# A Nanobody on the Face of a Cupin Domain: A Case Study in Side-Chain Replacement

## The Surface and the Starting Design

The surface covered by the binder was a mixed one: neighbouring β-strands carrying both acidic and basic side chains, a pair of exposed aromatic rings, and loops at the edges that offered backbone groups as well as side chains. It belonged to the target, a cupin type-2 domain-containing protein from Pseudomonadota. Cupins are known for their compact β-barrel fold.

The binder was a nanobody, a single antibody domain that reads its target mainly through three loops, CDR1 to CDR3. Residues in both chains are numbered sequentially along the sequences shown.

Target: MSAANLLSPLPTAMPDEIVDTLLQHAALRIERIVSRGQHSAPDFWYDQDQAEWVLLIQGAARLEFAQRMVSLQAGDYLHIAAHEKHRVDWTDPEQDTVWLAVFY

Starting binder: QVQLQESGGGLVQAGGSLRLSCTVSGRIFSNHAVGWFRQAAGKGREFVAAMLWDGSSKYHTDSVKGRFTISKDSAKNTMYLQMNSLKPEDTAVYYCAHAENYRSFGTEEYIDNWGQGTQVTVSS

In silico complex, binder last:
């Protein structure tokens, strides 16, 4: 068994976000998400049956909730409750933003 | 490969309801998204609503919030859009759509497969 690395390899061309399912289990799902300037379309809002714990491993991003903006930098994490309306407002186009998301 | 077939469009009076269906064939994974865009005459396609194929997440535009509900019948591989309290501004061709990256669904350019469209006309 070899260790895997979430920060490498990353493709040189990235017209859309990369979303990899790292673990699928009855109780939870874990995804790696890589962004490079991608963000939610203007009217697009997540409304998830599952709660989410999300860690920004690398990069920078901003999340929009119904009544606040939350800026994130490397090492920041937060918990998004089930059905808490949110969207990705911005991800840094000058670097890769790597997210680890746990849905439960 | 993935094919989408819409049905259920038609003419309805303002305040009325209509249910659109989208039958999906081909291989769709649990984290793919399927949903709806619409295009009014003379306008571009705009996002309406979507869901993850496993049903765990739903997405919608603000203009339809509380009026439109997206759902799925897994036994029939069919997704539905229940449209209530219809308004004349909801008049459009409604397209079923599929994206492998669920996070990009709101952006027309990232849609991987489209249906042929079904007309919804809401009269005043």
């Amino acid at each position: 068994m070899s260790a895997a690395n979430l920060l490498s390899p990353l493709p040189t061309a990235m017209p859309d976000e990369i979303v990899d399912t790292l673990l699928q289990h009855a109780a939870l799902r874990i995804e790696r998400i890589v962004s490079r300037g991608q963000h939610s379309a203007p009217d697009f809002w997540y409304d998830q049956d599952q709660a989410e714990w999300v860690l920004l491993i690398q990069g920078a991003a901003r999340l929009e909730f119904a009544q606040r903006m939350v800026s994130l930098q490397a090492g920041d994490y937060l918990h998004i409750a089930a059905h808490e309306k949110h969207r990705v407002d911005w991800t840094d186009p000058e670097q890769d933003t790597v997210w680890l998301a746990v849905f439960y | 490969q993935v094919q989408l077939q819409e049905s259920g469009g038609g003419l309805v009076q303002a305040g009325g309801s209509l249910r659109l269906s989208c039958t999906v064939s081909g291989r769709i994974f649990s984290n793919h998204a399927v949903g709806w865009f619409r295009q009014a005459a003379g306008k571009g396609r705009e996002f309406v609503a979507a869901m993850l194929w496993d049903g765990s997440s739903k997405y919608h535009t603000d203009s339809v919030k509380g009026r439109f509900t997206i759902s799925k019948d897994s036994a029939k591989n069919t997704m539905y859009l229940q449209m209530n309290s219809l308004k004349p501004e909801d008049t459009a061709v409604y397209y079923c759509a599929h994206a492998e990256n669920y996070r990009s669904f709101g952006t027309e350019e990232y849609i991987d497969n489209w249906g042929q469209g079904t007309q919804v006309t809401v009269s005043s």

Every structure and every outcome here was computed; the changes in binding are predictions, not measurements, and whether any of these designs truly binds is unknown.

In the starting model, the binder's CDR2 ran beside target residues 47 to 50. Ser56 and Lys58 made backbone-to-backbone hydrogen bonds with target Asp49 and Asp47, Asp54 formed a salt bridge with target Arg29, and Tyr59 lay against target Phe44 and Tyr46. From CDR3, Asn101 and Ser104 hydrogen-bonded to target Asp16, Tyr102 to target Glu31, and Tyr110 to the backbone of target Pro15, while Arg103 paired with target Glu17. Each variant below was compared with the incumbent, the best design up to that point.

## Asparagine 31 to Phenylalanine, with Serine 104 to Tyrosine

Once the variant with asparagine 31 to phenylalanine and serine 104 to tyrosine was adopted, the binder was predicted to hold the target far more loosely, so the starting design remained the incumbent. Asn31, in CDR1, had made only slight contact with target Thr21, whereas Ser104, in CDR3, had hydrogen-bonded to target Asp16. The model gave no reliable placement for either new side chain, so contacts cannot explain the result. Both replacements added a bulky ring, which may have been hard to accommodate, but the pair cannot be separated.

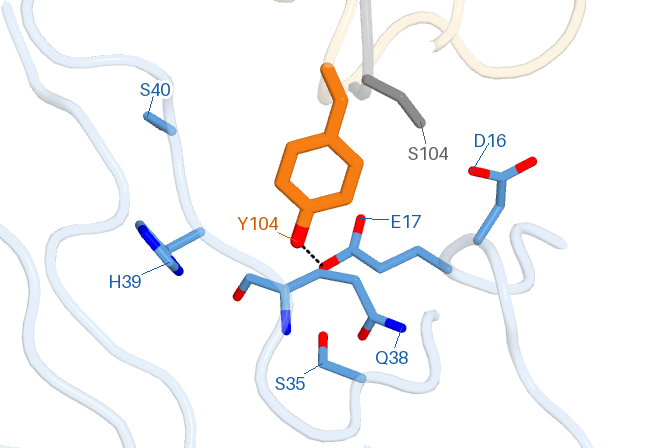
Serine 104 to tyrosine, with the old side chain in gray, the new one in orange, and target residues Asp16, Glu17, Ser35, Gln38, His39 and Ser40 in blue. Here and below, any dashes link polar atoms that lie close in one sampled model; the text goes by what most predictions agree on, which may be fewer bonds.

## Asparagine 31 to Leucine, with Tyrosine 59 to Phenylalanine

The binder with asparagine 31 to leucine and tyrosine 59 to phenylalanine was expected to bind about as avidly as the incumbent, which was kept. Leu31 gained packing against target Thr21 and Arg29. In CDR2, Phe59 kept its contact with target Tyr46 but lost the one with Phe44. Phenylalanine is tyrosine without the hydroxyl, so the aromatic ring was preserved, which may be why so little changed; an offsetting effect from Leu31 cannot be excluded.

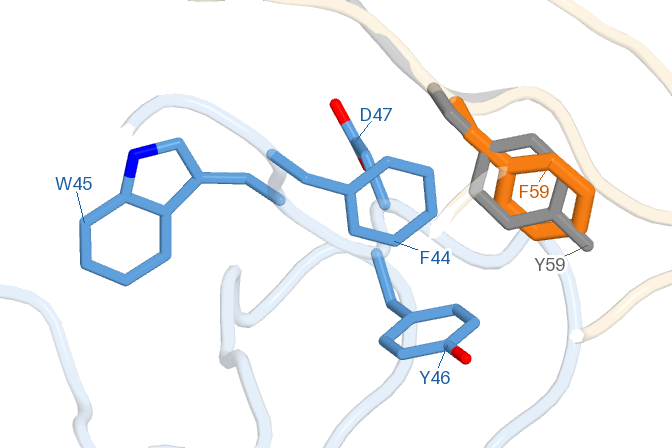
Tyrosine 59 to phenylalanine, beside target residues Phe44, Trp45, Tyr46 and Asp47.

## Tyrosine 59 to Valine

In terms of binding the target, tyrosine 59 to valine presumably made the binder far inferior to the incumbent, and it was not carried forward. Val59 still touched target Tyr46, but the packing on target Phe44 was gone. Elsewhere, binder Lys65 came to rest on target Asp47 and binder Tyr102 on target Val19, with no predicted benefit overall. The likely reason is that valine is smaller and has no aromatic ring to set against the target's own rings.

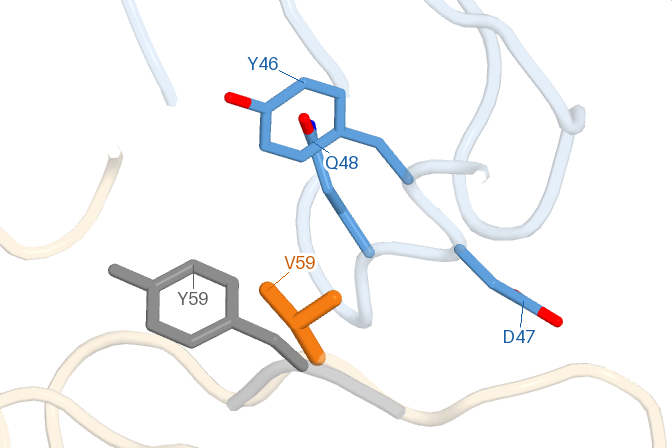
Tyrosine 59 to valine, with the old binder laid onto the new pose, near target residues Tyr46, Asp47 and Gln48.

## Leucine 52 to Arginine, with Serine 56 to Threonine

With leucine 52 to arginine and serine 56 to threonine in place, the binder was predicted to bind the target more tightly, and this variant became the incumbent. Both positions lie in CDR2. Leu52 had hardly met target Arg29; Arg52 packed against that residue, despite the like charge, and formed a salt bridge with target Glu31. Thr56 kept the backbone hydrogen bond with target Asp49 and added packing on target Gln50. The new pairing of opposite charges is a plausible source of the gain, though this variant alone could not apportion it.

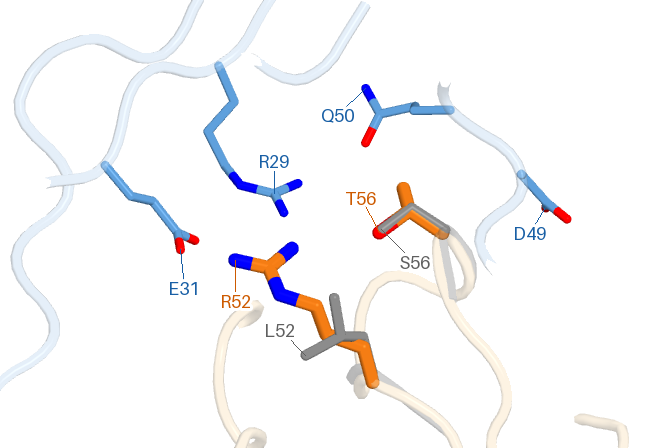
Leucine 52 to arginine and serine 56 to threonine, with target residues Arg29, Glu31, Asp49 and Gln50.

## Glycine 106 to Phenylalanine

The binder with glycine 106 to phenylalanine was modelled as binding the target far less avidly than the incumbent, which stayed in place. Gly106, in CDR3, had only grazed target Ala41 and Phe44. Phe106 packed on target His39, Ser40 and Phe44, so the contacts alone would have suggested a gain. They do not explain the loss; one possibility is that a large side chain was poorly tolerated where there had been none.

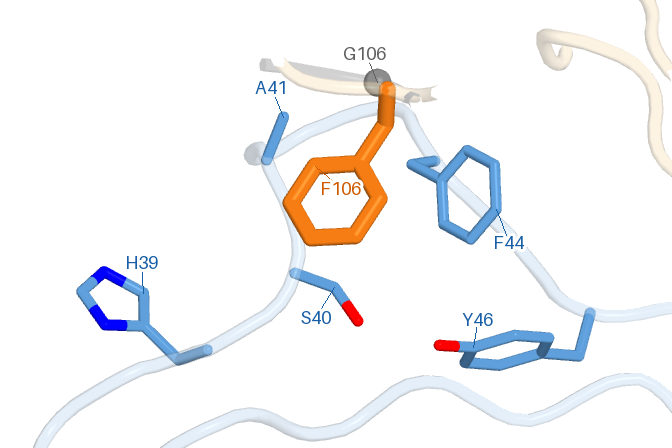
Glycine 106 to phenylalanine, facing target residues His39, Ser40, Ala41, Phe44 and Tyr46.

## Phenylalanine 105 to Isoleucine

In terms of binding the target, phenylalanine 105 to isoleucine presumably made the binder superior to the incumbent, and it was carried forward. Phe105, in CDR3, had made only marginal contact with target Phe44, while Ile105 packed against it. The smaller, still greasy side chain apparently suited this aromatic neighbour better than a second ring did.

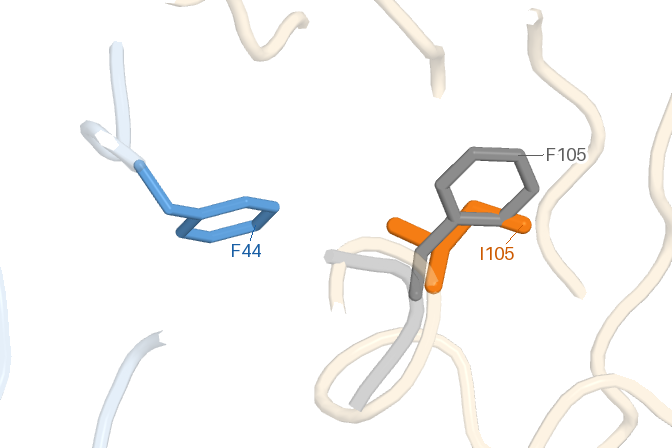
Phenylalanine 105 to isoleucine, next to target residue Phe44.

## Lysine 58 to Serine, with Glycine 106 to Aspartate

Once lysine 58 to serine and glycine 106 to aspartate were adopted together, the binder was expected to bind the target more loosely, and the incumbent was retained. Ser58, in CDR2, kept the backbone hydrogen bond with target Asp47. Asp106 gained a hydrogen bond to the backbone of target Ala41 and packed on Ala41 and Phe44. The listed contacts therefore improved while the prediction worsened. Losing lysine's positive charge near an acidic residue may have contributed, but neither replacement was isolated.

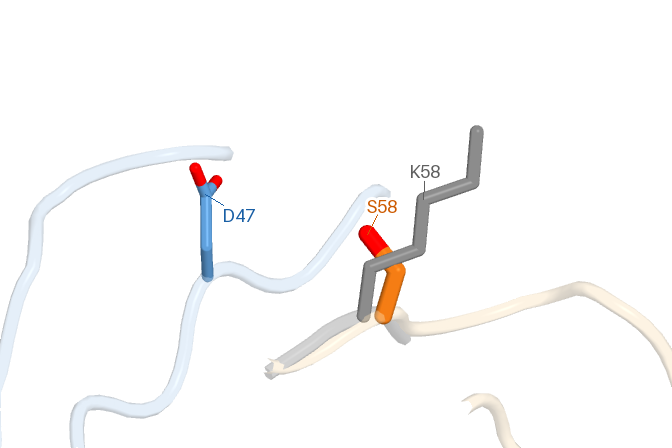
Lysine 58 to serine, alongside target residue Asp47.

## Arginine 52 to Isoleucine

The binder with arginine 52 to isoleucine was predicted to bind the target less avidly than the incumbent, so Arg52 stayed. Ile52 made no lasting contact with the target, and the salt bridge to target Glu31 disappeared. Binder Asp54 gained a salt bridge with target Arg29, evidently without full compensation. As a single replacement, this supports a favourable role for Arg52 itself: isoleucine has no charge with which to answer the glutamate.

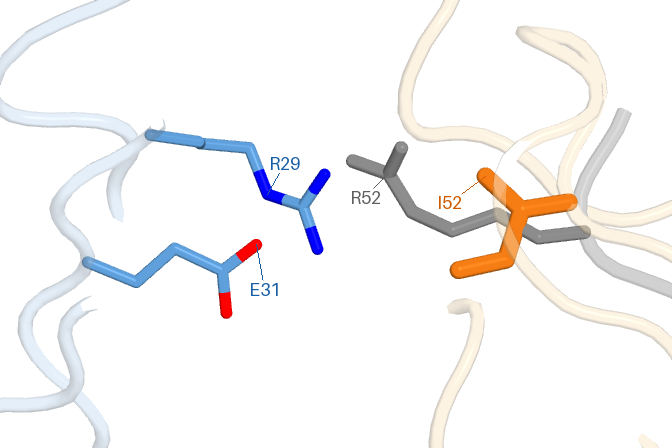
Arginine 52 to isoleucine, with target residues Arg29 and Glu31.

## Serine 57 to Isoleucine, with Threonine 107 to Arginine

In terms of binding the target, serine 57 to isoleucine and threonine 107 to arginine presumably made the binder superior to the incumbent, and both were carried forward. Ile57, in CDR2, packed on target Gln48 as Ser57 had. In CDR3, Thr107 had only brushed target Ala41; Arg107 packed on it and hydrogen-bonded to the backbone of target His39 and Ser40. Nearby, binder His60 gained a hydrogen bond and packing with target Asp47, and the backbone of binder Ser63 a hydrogen bond to target Asp43, while Thr56 lost its packing on target Gln50. Arginine's long, polar side chain offers a reasonable explanation for the new loop contacts, but the shares of the two replacements remained open.

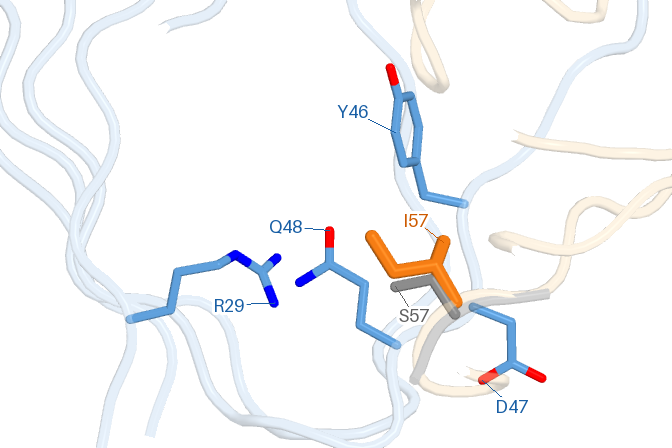
Serine 57 to isoleucine, with target residues Arg29, Tyr46, Asp47 and Gln48.

## Threonine 56 to Isoleucine, with Lysine 58 to Glutamate

Once threonine 56 to isoleucine and lysine 58 to glutamate were adopted, the binder was predicted to bind the target more loosely, and the incumbent stood. Both CDR2 residues kept their backbone hydrogen bonds, to target Asp49 and Asp47 respectively. Binder Asp62 gained packing on target Asp43, but the hydrogen bond from the backbone of Ser63 to that residue was lost. Glu58 placed a negative charge near acidic target residues, a probable penalty, although Ile56 may also have contributed.

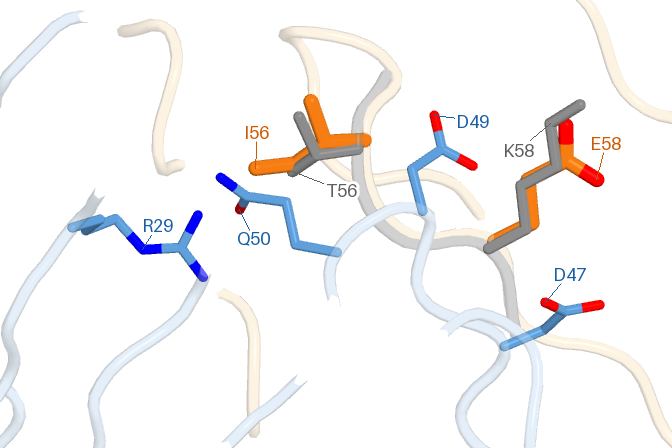
Threonine 56 to isoleucine and lysine 58 to glutamate, with target residues Arg29, Asp47, Asp49 and Gln50.

## Tyrosine 102 to Leucine, with Tyrosine 110 to Isoleucine

The binder with tyrosine 102 to leucine and tyrosine 110 to isoleucine was expected to bind the target far less avidly than the incumbent, which was kept. In CDR3, Tyr102 had hydrogen-bonded to and packed on target Glu31, while Tyr110 had packed on target Pro15 and Asp16 and hydrogen-bonded to the backbone of Pro15. Neither replacement was placed reliably, so their new contacts cannot be read. Both removed a ring and a hydroxyl, which fits a loss, but the damage cannot be divided between them.

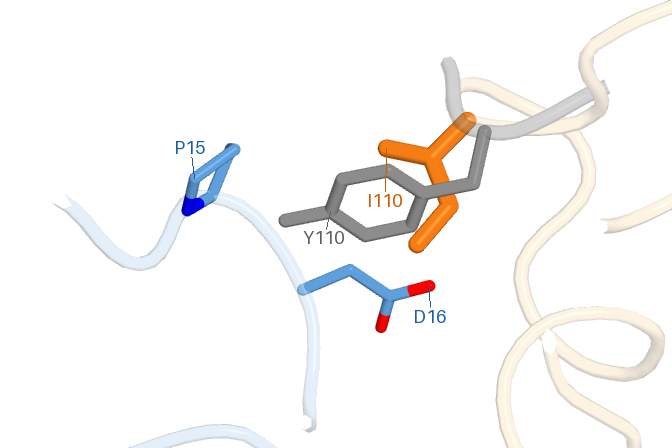
Tyrosine 110 to isoleucine, beside target residues Pro15 and Asp16.

## Arginine 103 to Leucine, with Tyrosine 110 to Phenylalanine

In terms of binding the target, arginine 103 to leucine and tyrosine 110 to phenylalanine presumably made the binder far inferior to the incumbent, and neither was carried forward. Leu103, in CDR3, still packed on target Val19 and Ile33 and added Tyr46, but lost the salt bridge with target Glu17. Phe110 kept its packing on target Pro15 and Asp16 without the hydrogen bond. Contacts from binder His60 to target Asp47, and from binder Asp62 to target Lys85, also vanished. The lost charge pairing is a likely contributor, though not an isolated one.

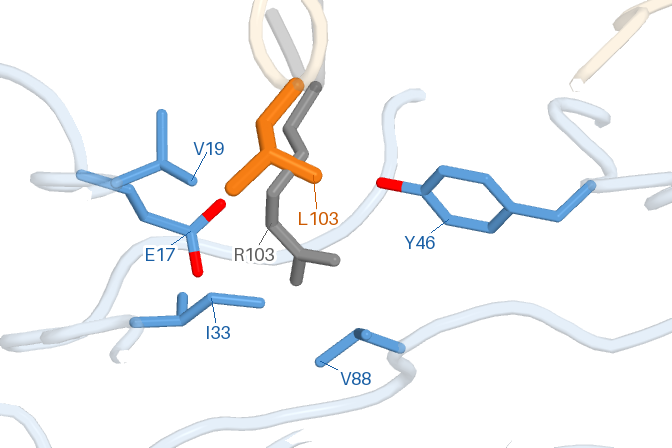
Arginine 103 to leucine, with target residues Glu17, Val19, Ile33, Tyr46 and Val88.

## Arginine 103 to Alanine

With arginine 103 to alanine adopted, the binder was modelled as holding the target far more loosely, and the incumbent remained. Ala103 only skimmed target Glu17, Val19 and Tyr46, losing both the salt bridge and the packing. Binder Tyr102 gained packing on target Val19, but His60 lost its contacts with target Asp47 and the backbone of Ser63 its hydrogen bond to target Asp43. Here Arg103 was tested alone, and the large loss suggests that its charge and length both mattered.

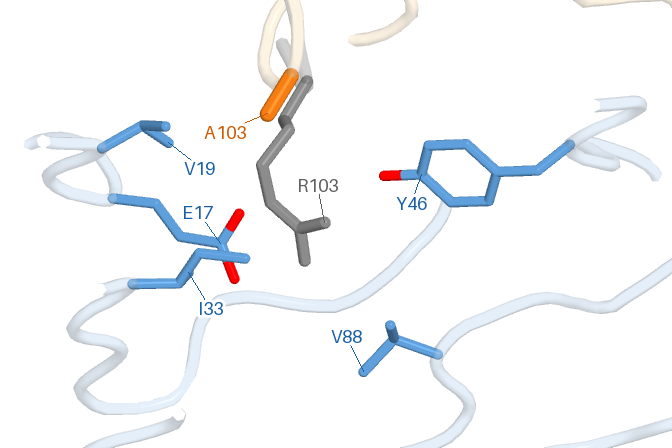
Arginine 103 to alanine, with target residues Glu17, Val19, Ile33, Tyr46 and Val88.

## Glycine 106 to Isoleucine

The binder with glycine 106 to isoleucine was predicted to bind the target far less avidly than the incumbent, which was unchanged. Ile106 packed on target Phe44, and binder Thr56 regained packing on target Gln50, but His60 lost its contacts with target Asp47. These shifts do not clearly account for so large a drop. As with phenylalanine, added bulk at the glycine is the simplest suspicion.

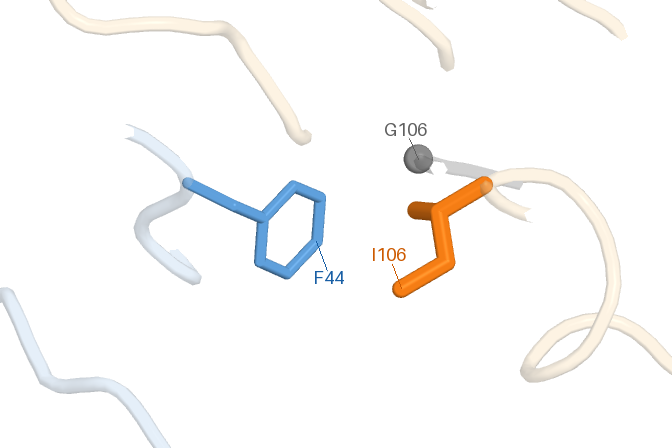
Glycine 106 to isoleucine, facing target residue Phe44.

## Glycine 106 to Arginine, with Tyrosine 110 to Phenylalanine

In terms of binding the target, glycine 106 to arginine and tyrosine 110 to phenylalanine presumably made the binder far inferior to the incumbent, so both were set aside. Arg106 formed a salt bridge with target Asp16 and packed on Phe44. Phe110 kept its packing on Pro15 and Asp16 but lost the hydrogen bond to the backbone of Pro15. His60 again lost contact with target Asp47. The new charge pairing evidently did not offset the costs, whose split between the two positions is unknown.

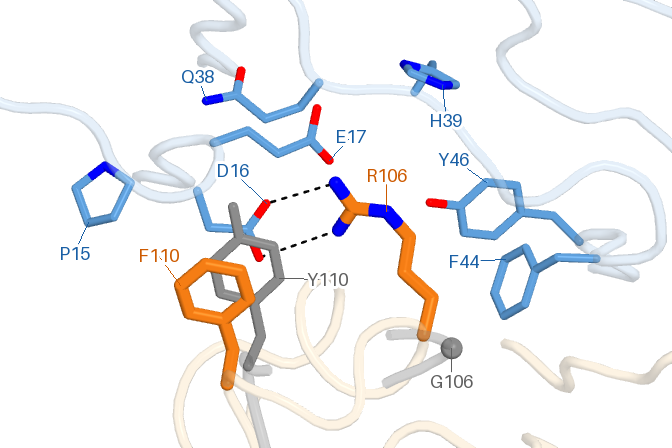
Glycine 106 to arginine and tyrosine 110 to phenylalanine, with target residues Pro15, Asp16, Glu17, Gln38, His39, Phe44 and Tyr46.

## Arginine 107 to Asparagine

Once arginine 107 to asparagine was adopted, the binder was expected to bind the target more loosely, and Arg107 was retained. Asn107 made no lasting contact, giving up the hydrogen bonds to the backbone of target His39 and Ser40 and the packing on Ala41. The hydrogen bond between binder His60 and target Asp47 was also lost. Asparagine is polar but much shorter, which probably left it unable to replace arginine's reach.

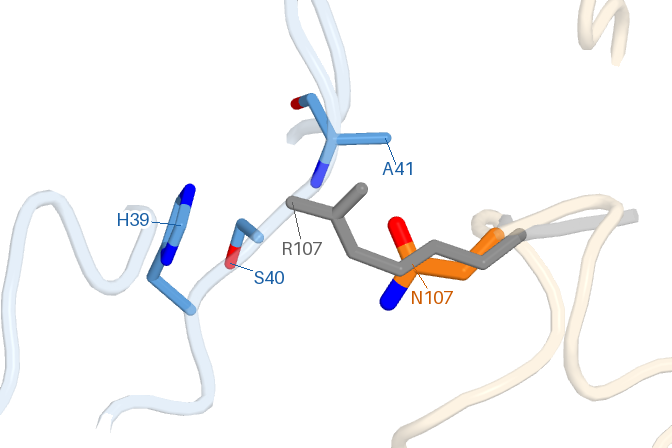
Arginine 107 to asparagine, near target residues His39, Ser40 and Ala41.

## Aspartate 54 to Asparagine, with Threonine 56 to Methionine

The binder with aspartate 54 to asparagine and threonine 56 to methionine was predicted to bind the target far less avidly than the incumbent, which was kept. In CDR2, Asn54 touched target Arg29 as lightly as Asp54 had, but without the negative charge. Met56 kept the backbone hydrogen bond with target Asp49 and packed on Gln50. His60 lost its contacts with target Asp47, and the backbone of Ser63 its hydrogen bond to Asp43. Removing a negative charge near an arginine is one plausible cost; the share due to Met56 is unresolved.

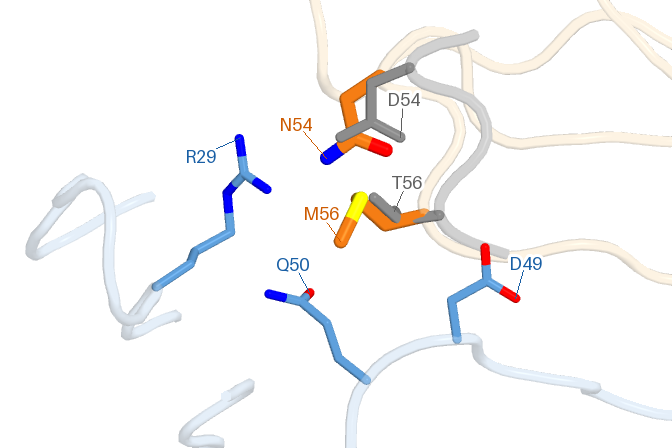
Aspartate 54 to asparagine and threonine 56 to methionine, with target residues Arg29, Asp49 and Gln50.

## Threonine 56 to Serine, with Isoleucine 57 to Serine

In terms of binding the target, threonine 56 to serine and isoleucine 57 to serine presumably made the binder inferior to the incumbent, and neither was carried forward. Ser56 kept its backbone hydrogen bond with target Asp49, and Ser57 still packed on target Gln48. The losses lay nearby: the hydrogen bond from His60 to target Asp47, and the contacts of Thr61 and the Ser63 backbone with target Asp43. Both replacements trimmed nonpolar bulk from CDR2, which may have weakened the fit, but their effects were not separated.

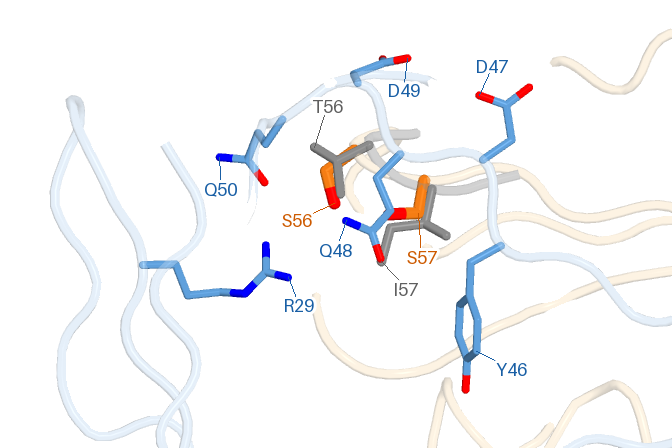
Threonine 56 to serine and isoleucine 57 to serine, with target residues Arg29, Tyr46, Asp47, Gln48, Asp49 and Gln50.

## The Final Design

The best design overall combined leucine 52 to arginine, serine 56 to threonine, serine 57 to isoleucine, phenylalanine 105 to isoleucine and threonine 107 to arginine. It was predicted to bind the target far more tightly than the starting design, with a confidently modelled interface.

Final binder: QVQLQESGGGLVQAGGSLRLSCTVSGRIFSNHAVGWFRQAAGKGREFVAAMRWDGTIKYHTDSVKGRFTISKDSAKNTMYLQMNSLKPEDTAVYYCAHAENYRSIGREEYIDNWGQGTQVTVSS

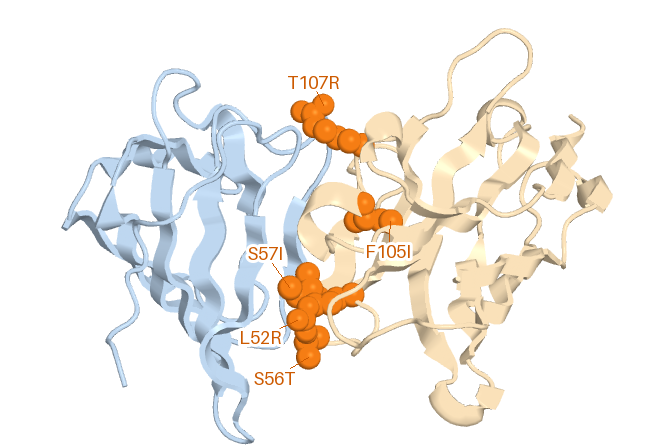
The whole final complex, with the target in pale blue, the binder in pale orange, and the side chains that differ from the start as orange spheres.

## What This Target Wants from a Binder

The predictions favor a binder that matches the target's charges and keeps its aromatic contacts. The clearest lessons come from single replacements. Position 103 wants arginine, which pairs with target Glu17 and packs on Val19 and Ile33; alanine was far worse, and leucine failed in a pair. Position 52 favors arginine over isoleucine, opposite target Glu31. Position 107 favors arginine over asparagine, reaching the loop at target residues 39 to 41. Position 105 prefers isoleucine to phenylalanine against target Phe44.

Position 59 needs more than valine beside target Phe44 and Tyr46. Tyrosine served well, and phenylalanine appeared tolerable, though only in a pair. Position 106 is best left as glycine: phenylalanine and isoleucine were each far worse alone, and aspartate and arginine appeared only in losing pairs, even where they gained contacts.

Other lessons are less certain. Tyrosines 102 and 110 are worth keeping, since every variant that changed them was predicted to be far worse, but always alongside another replacement. Threonine 56 and isoleucine 57 belong to the best combination, without proof of their separate value. Lysine 58 and aspartate 54 are also prudent to keep, given target acids near the former and target Arg29 near the latter.

What to avoid is losing a charge partner, adding negative charge beside the target's acidic residues, or filling the glycine position. Nor should new contacts be taken as proof of better binding: several variants gained them and were still predicted to bind less well.